User: The target is a Sel1 repeat family protein from the Terrabacteria group.

Target sequence: MSSKYDDLIRFIPALKNDDFGKWIVDHKNDGTPEHPIQFPFVSYSACVRELEHAIYEFDKNNPDMDLHNYGEILEKNGIEWGMNSMENADVSKLDATAILALLLGAVRAERFCDGALLSFLKSGAILRWLERLQEIAGKVSKDEGNSES

Starting nanobody: QVQLVESGGGLVQAGGSLRLSCAASGRTFSFIGQGWYRQAPGKQRELVAAITLFNSPTYGDFVKGRFTISRGNAKNTVYLQMNSLSVEDTAVYYCAAIRLGRRVPGRLRDSDFDYWGQGTQVTVSS

The predicted pose of the binder on its target:
């Protein structure tokens, strides 16, 4: 049986071998009106762009999870919105809502800090969060076959 | 009413070390970025170090591995460990912060910082 998390979990195989993205630095710009200074940014892979879209679509399609309040969800789970806290979170204690808050929080971080999402991808945090989500989805299916305590 | 308060400045001999601290008072929200700037008499203010919630620290070229910025355990606390100080490091050192919700570009400028401390004097004697 499929789960609603399959739209995200499906990215796990591709992410294991993807290079995620590259910093783009343009040295041609000198600050004149004709060539204004451009700040470095990351050009993300097709796989990462599709993952980002899927995370936003998941939020849109699951309003009851209240994921746009990911900061509060993280705080309730003892996680600060930031690289160190999020990447070091013990995923074994997190439910699906907390994992989705981590995913959305990481994607949203790129809109505020260039390269934030690349850092989460390169550290393996995104992959670990998706693997935890896959575990939760598989466990729910198995536990429905057994008595609930 | 965010207020940034630096501490740890003072007089030190060349080759010595100092650790600057910066704490925020007033509100209990996170900054998305924090940094240290310095200004010597007759010189322009220059970046010493900056850190954000998501990016590795950046340093001014003159730092050459001698200084380390870090976040403290207390919310919105940042430190600057300064080693191998020389007379050229004599300046007023300012803590600065970027409010949550601002966009942080790939390279920070002092115009990206919303809050500034009063400064702490560092004097390196020969």
């Amino acid at each position: 049986m499929s789960s609603k998390y399959d739209d995200l979990i499906r990215f796990i195989p591709a992410l294991k071998n993807d290079d995620f993205g590259k910093w783009i630095v343009d040295h041609k710009n000198d600050g004149t009106p004709e060539h204004p200074i451009q700040f470095p940014f990351v050009s993300y892979s097709a796989c990462v762009r599709e993952l980002e879209h899927a995370i936003y679509e998941f939020d849109k399609n699951n309003p009851d999870m209240d994921l746009h309040n990911y900061g509060e969800i993280l705080e309730k789970n003892g996680i600060e919105w930031g690289m160190n806290s999020m990447e070091n979170a013990d995923v074994s204690k997190l439910d699906a809502t907390a994992i989705l808050a981590l995913l959305l929080g990481a994607v949203r971080a790129e809109r505020f800090c260039d390269g934030a999402l690349l850092s989460f991808l390169k550290s393996g945090a995104i992959l670990r969060w998706l693997e935890r989500l896959q575990e939760i989805a598989g466990k729910v299916s198995k536990d429905e076959g057994n008595s609930e305590s | 009413q965010v207020q940034l308060v630096e501490s740890g400045g003072g007089l030190v001999q060349a080759g010595g070390s100092l650790r600057l601290s910066c704490a925020a008072s007033g509100r209990t929200f996170s900054f998305i970025g924090q940094g240290w700037y310095r200004q010597a008499p007759g010189k322009q203010r220059e970046l010493v170090a900056a850190i954000t919630l998501f990016n590795s620290p950046t340093y001014g070229d003159f730092v050459k591995g001698r200084f380390t910025i870090s976040r403290g355990n207390a919310k919105n606390t940042v430190y600057l460990q300064m080693n191998s100080l020389s007379v050229e490091d004599t300046a007023v050192y300012y803590c600065a912060a970027i409010r949550l919700g601002r966009r942080v570009p790939g390279r920070l400028r002092d115009s990206d910082f919303d809050y500034w401390g009063q400064g702490t004097q560092v004097t390196v004697s020969s």

Expert: All structures and effects here are computed rather than measured, with each effect drawn from comparing predicted interfaces.

User: What does R103D, in the binder's CDR3, do?

Expert: It is predicted to be very damaging relative to the starting design, which remains the reference. R103 lies against target F112 and forms a salt bridge with target D114, whereas the variant cannot be placed reliably on the target. Aspartate is shorter and negative, so it probably turns attraction to D114 into repulsion.

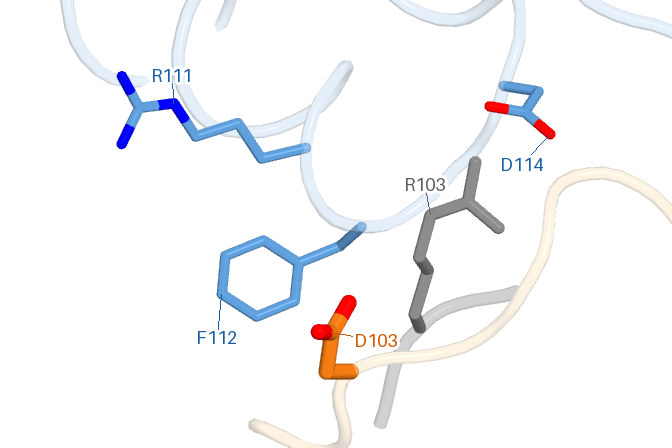
R103D laid onto the earlier design's pose, with the old side chain gray, the new one orange, and target R111, F112 and D114 blue. Here and below, any dashes link polar atoms that lie close in one sampled model; the text counts only contacts that most of the models share.

User: What about G33L in CDR1?

Expert: It outperforms the reference in silico by a wide margin and takes its place. Neither residue makes a lasting target contact in this comparison, but the surrounding interface shifts. Binder T52, L53 and N55 gain contacts with target C113, G82 and M83, respectively. Binder N55 and G106 lose hydrogen bonds to target D114, and binder R109 leaves target F39. Replacing flexible glycine with leucine may help indirectly, by filling space and settling the neighbouring loops.

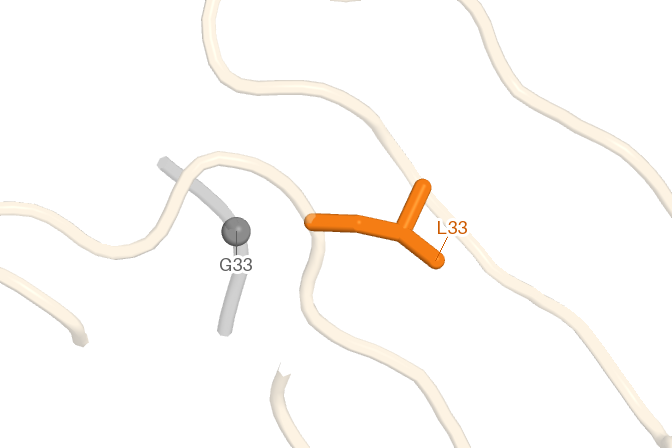
G33L, with no target residue near enough to be drawn.

User: With L33 in place, how does R102W in CDR3 fare?

Expert: This mutation is expected to hurt badly and is dropped. Arginine and tryptophan both only graze target F112, so the contacts do not explain the result. The bulky ring may be hard for the loop to accommodate.

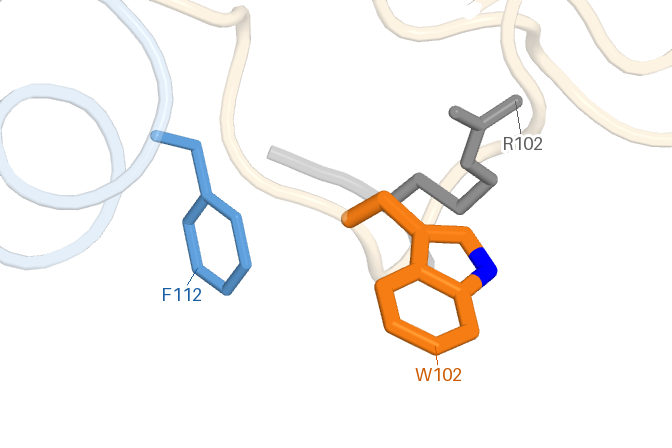
R102W beside target F112.

User: And N55Q in CDR2?

Expert: It underperforms heavily in silico, so N55 stays. Asparagine rests against target M83 and hydrogen-bonds to target N84, while glutamine holds no consistent contact. Both carry an amide, which suggests that the extra methylene moves it out of position.

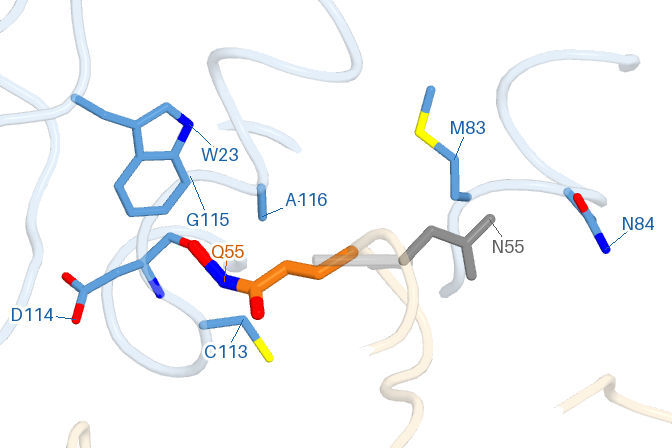
N55Q among target residues including M83, N84 and D114.

User: What happens with V104F in CDR3?

Expert: It is predicted to be very harmful, and the reference is unchanged. The backbone of V104 hydrogen-bonds to that of target F112, but with phenylalanine no dependable binding arrangement emerges. A large ring probably cannot fit where the two main chains approach so closely.

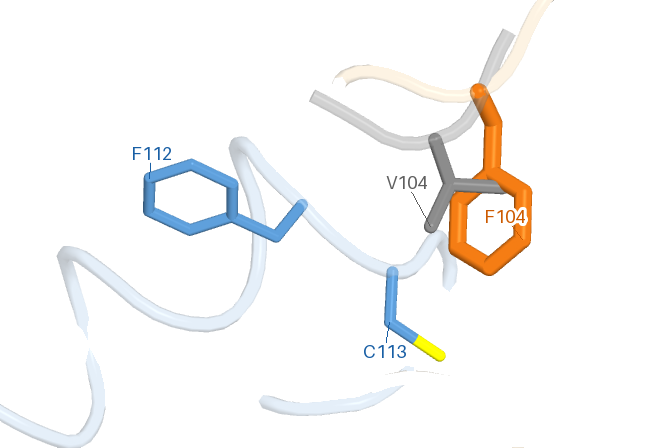
V104F with target F112 and C113.

User: How about G106N, further along that loop?

Expert: The mutation is predicted to be tolerated, with essentially no change, and is not carried forward. Glycine and asparagine make the same backbone hydrogen bond to target F39. A bond between main chains needs no particular side chain, which may explain the indifference.

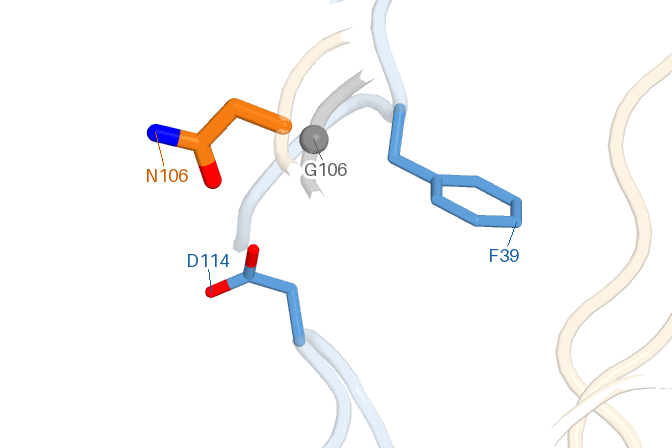
G106N with target F39 and D114.

User: And G106I at the same position?

Expert: It is predicted to be harmless but no better, so G106 stays. Isoleucine preserves the backbone bond to target F39 and adds a contact with target Q38. There seems to be room for a branched side chain, though the added contact brings no evident benefit.

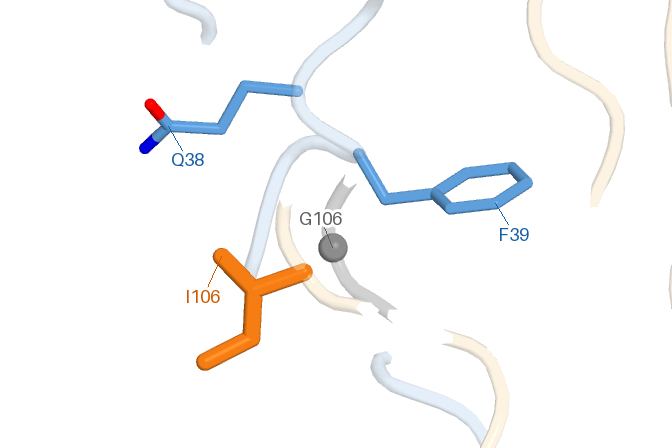
G106I with target Q38 and F39.

User: What does F54T in CDR2 do?

Expert: It is expected to hurt severely and is set aside. F54 nestles among target W81, G82, M83, A109, C113, A116 and F120, a largely hydrophobic pocket. With threonine, the binder's placement becomes uncertain. A small, polar side chain presumably leaves much of that pocket empty.

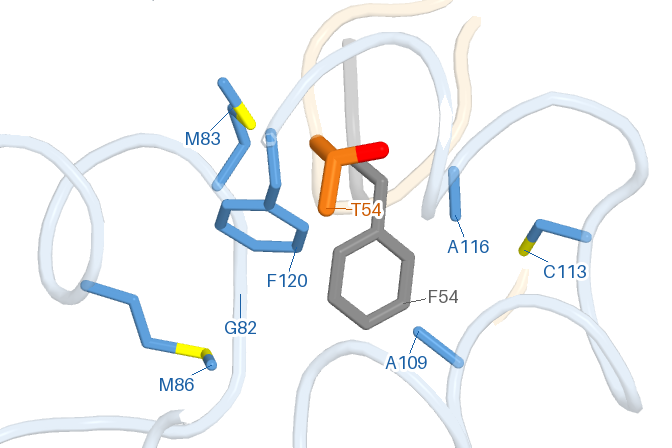
F54T laid onto the earlier design's pose, with target residues including M83, A109, C113 and F120.

User: What about S56I, also in CDR2?

Expert: This one is predicted to be advantageous and joins G33L in the reference. Serine only skims target D114, G115 and S119, whereas isoleucine sits against target W23, G115 and A116. The larger, nonpolar side chain likely covers a hydrophobic surface that serine cannot reach.

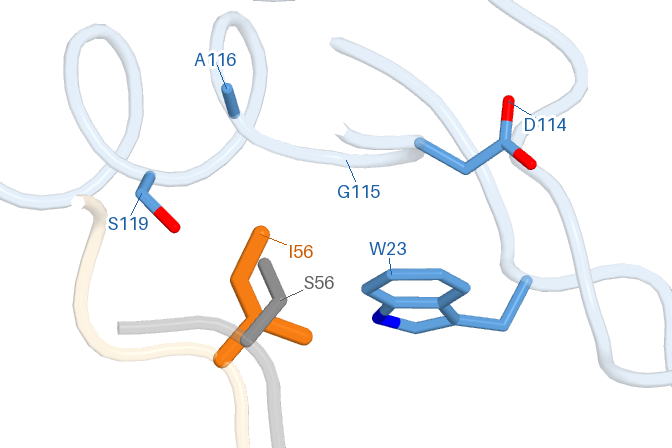
S56I with target W23, D114, G115, A116 and S119.

User: How does F54I compare with that reference?

Expert: In silico it underperforms by a large margin, so F54 is kept. Phenylalanine fills its pocket and here also makes a backbone hydrogen bond to target S119, while the isoleucine variant finds no convincing position on the target. Hydrophobicity alone seems insufficient, and the ring's reach and flat shape probably matter.

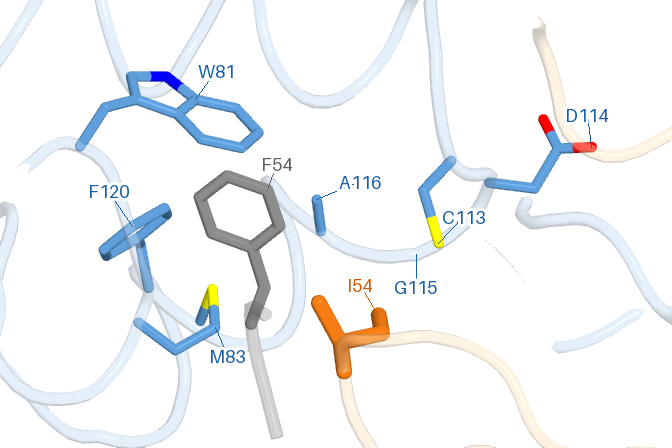
F54I among target residues including W81, M83, C113 and F120.

User: What is the effect of R102V in CDR3?

Expert: It is predicted to be tolerated, about level with the reference, and is not adopted. Valine brushes target F112 as lightly as arginine does. The positive charge therefore appears dispensable at this position.

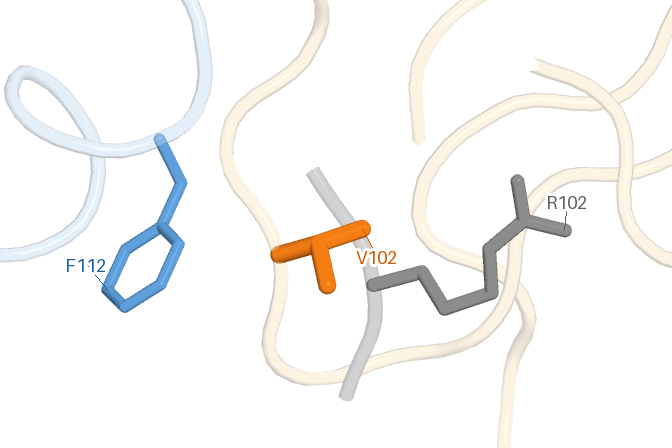
R102V beside target F112.

User: And L100N in the same loop?

Expert: L100N is expected to help, and it enters the reference. Leucine leans on target W81, while asparagine makes only slight contact with it, and binder L108 gains a contact with target Q38. The benefit may come from a rearrangement of CDR3, since the looser contact with W81 does not itself explain it.

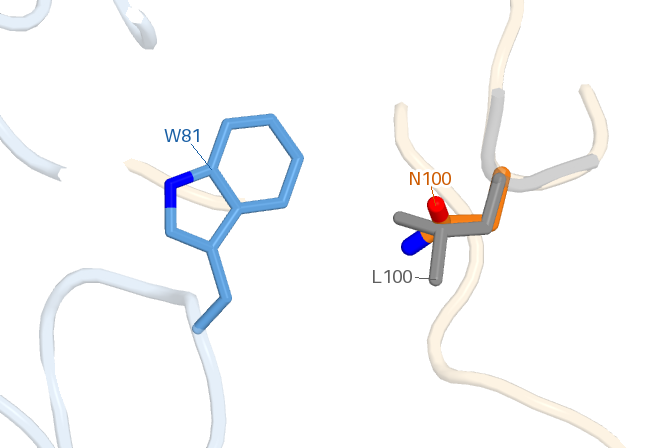
L100N beside target W81.

User: How does a round with R103L go?

Expert: The mutation is predicted to be highly damaging, and R103 stays. Arginine hydrogen-bonds to the backbone of target R111, lies against F112 and pairs with D114. Leucine instead makes a backbone bond to target F112 and touches C113. Binder R107 gains target F39, but binder L33 and T52 lose it, and framework L47 loses target Q38. Together with R103D, this suggests that the site needs arginine's charged, hydrogen-bonding tip.

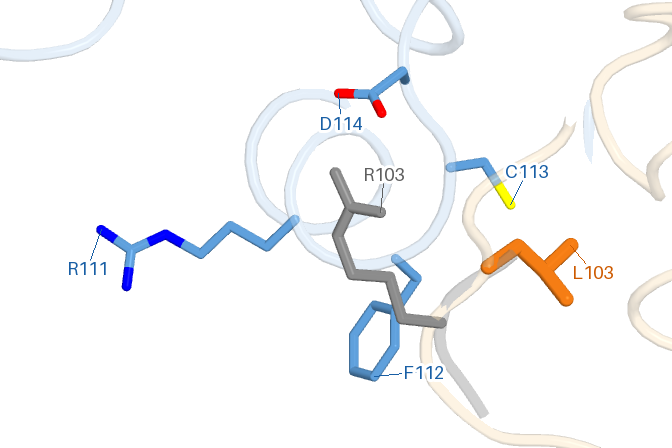
R103L with target R111, F112, C113 and D114.

User: What about F54Y in CDR2?

Expert: It is predicted to be strongly harmful and is not kept. Tyrosine retains most pocket contacts but loses target W81 and the bond to target S119. Binder I32, L47 and I56 also part from target W81, Q38 and F39, respectively, while binder L47 and T58 meet target I37 and binder D61 meets target D30. The pocket probably accommodates the polar hydroxyl poorly, shifting the binder as a whole.

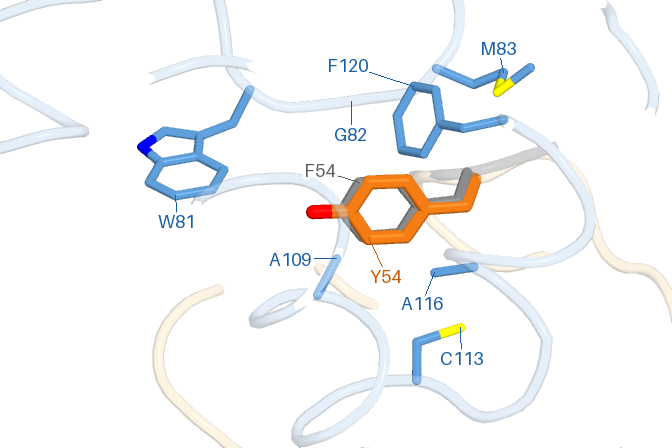
F54Y among target residues including W81, M83, A109 and F120.

User: And R102M in CDR3?

Expert: It underperforms in silico, so the reference stands. Methionine, like arginine, has only a glancing contact with target F112. Elsewhere, binder R107 gains target Q38, but binder L47 loses it, binder T58 loses its hydrogen bond to the Q38 backbone, and binder I56 leaves target F39. Those losses may account for the decline, though the local contacts do not show why they occur.

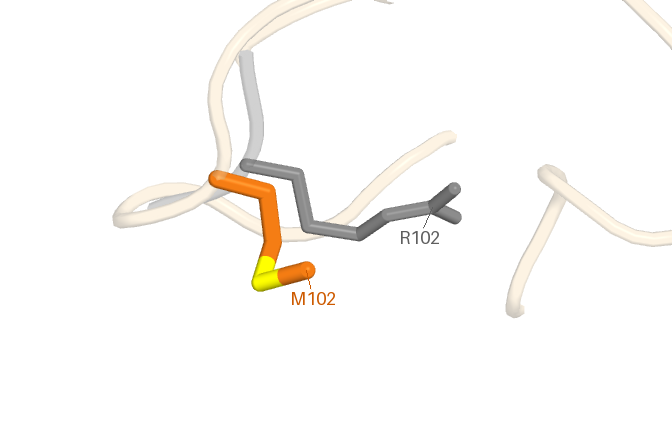
R102M, with no target residue near enough to be drawn.

User: Which design is best overall?

Expert: The one carrying G33L, S56I and L100N, which far outperforms the start in silico and has a confidently predicted interface.

Its sequence: QVQLVESGGGLVQAGGSLRLSCAASGRTFSFILQGWYRQAPGKQRELVAAITLFNIPTYGDFVKGRFTISRGNAKNTVYLQMNSLSVEDTAVYYCAAIRNGRRVPGRLRDSDFDYWGQGTQVTVSS

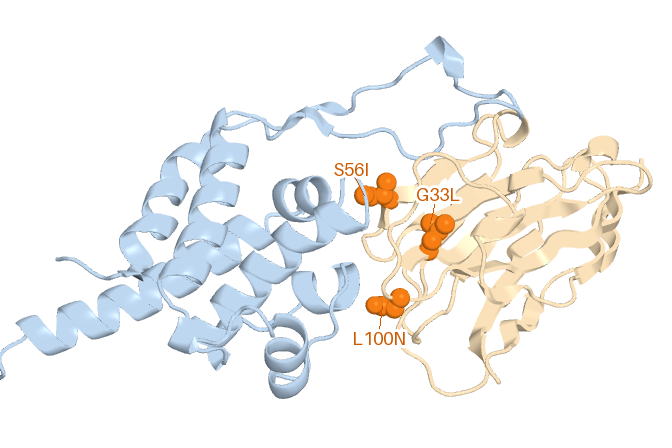
The whole final complex, with the target pale blue, the binder pale orange and the side chains that differ from the start as orange spheres.

User: What does this target want from a binder?

Expert: The predictions favor two anchors on the binder: phenylalanine at 54, filling the hydrophobic pocket around target M83, C113 and F120, and arginine at 103, pairing with target D114. Beside them, they favor the short amide of N55 for target N84 and the compact V104 where the backbone meets target F112. A nonpolar isoleucine at 56 suits the surface by target W23. Leucine is preferred to glycine at 33, where it touches target F39 in the final model, and asparagine to leucine at 100, both perhaps through effects on loop shape.

Binder position 106 interacts mainly through its backbone and accepts glycine, asparagine or isoleucine. Position 102 accepts arginine or valine but fares worse with methionine and especially tryptophan, so a faint contact does not make a position free to vary. Above all, the predictions argue against threonine, isoleucine or even tyrosine at 54, removing or reversing the charge at 103, lengthening the side chain at 55, and placing a bulky ring at 104.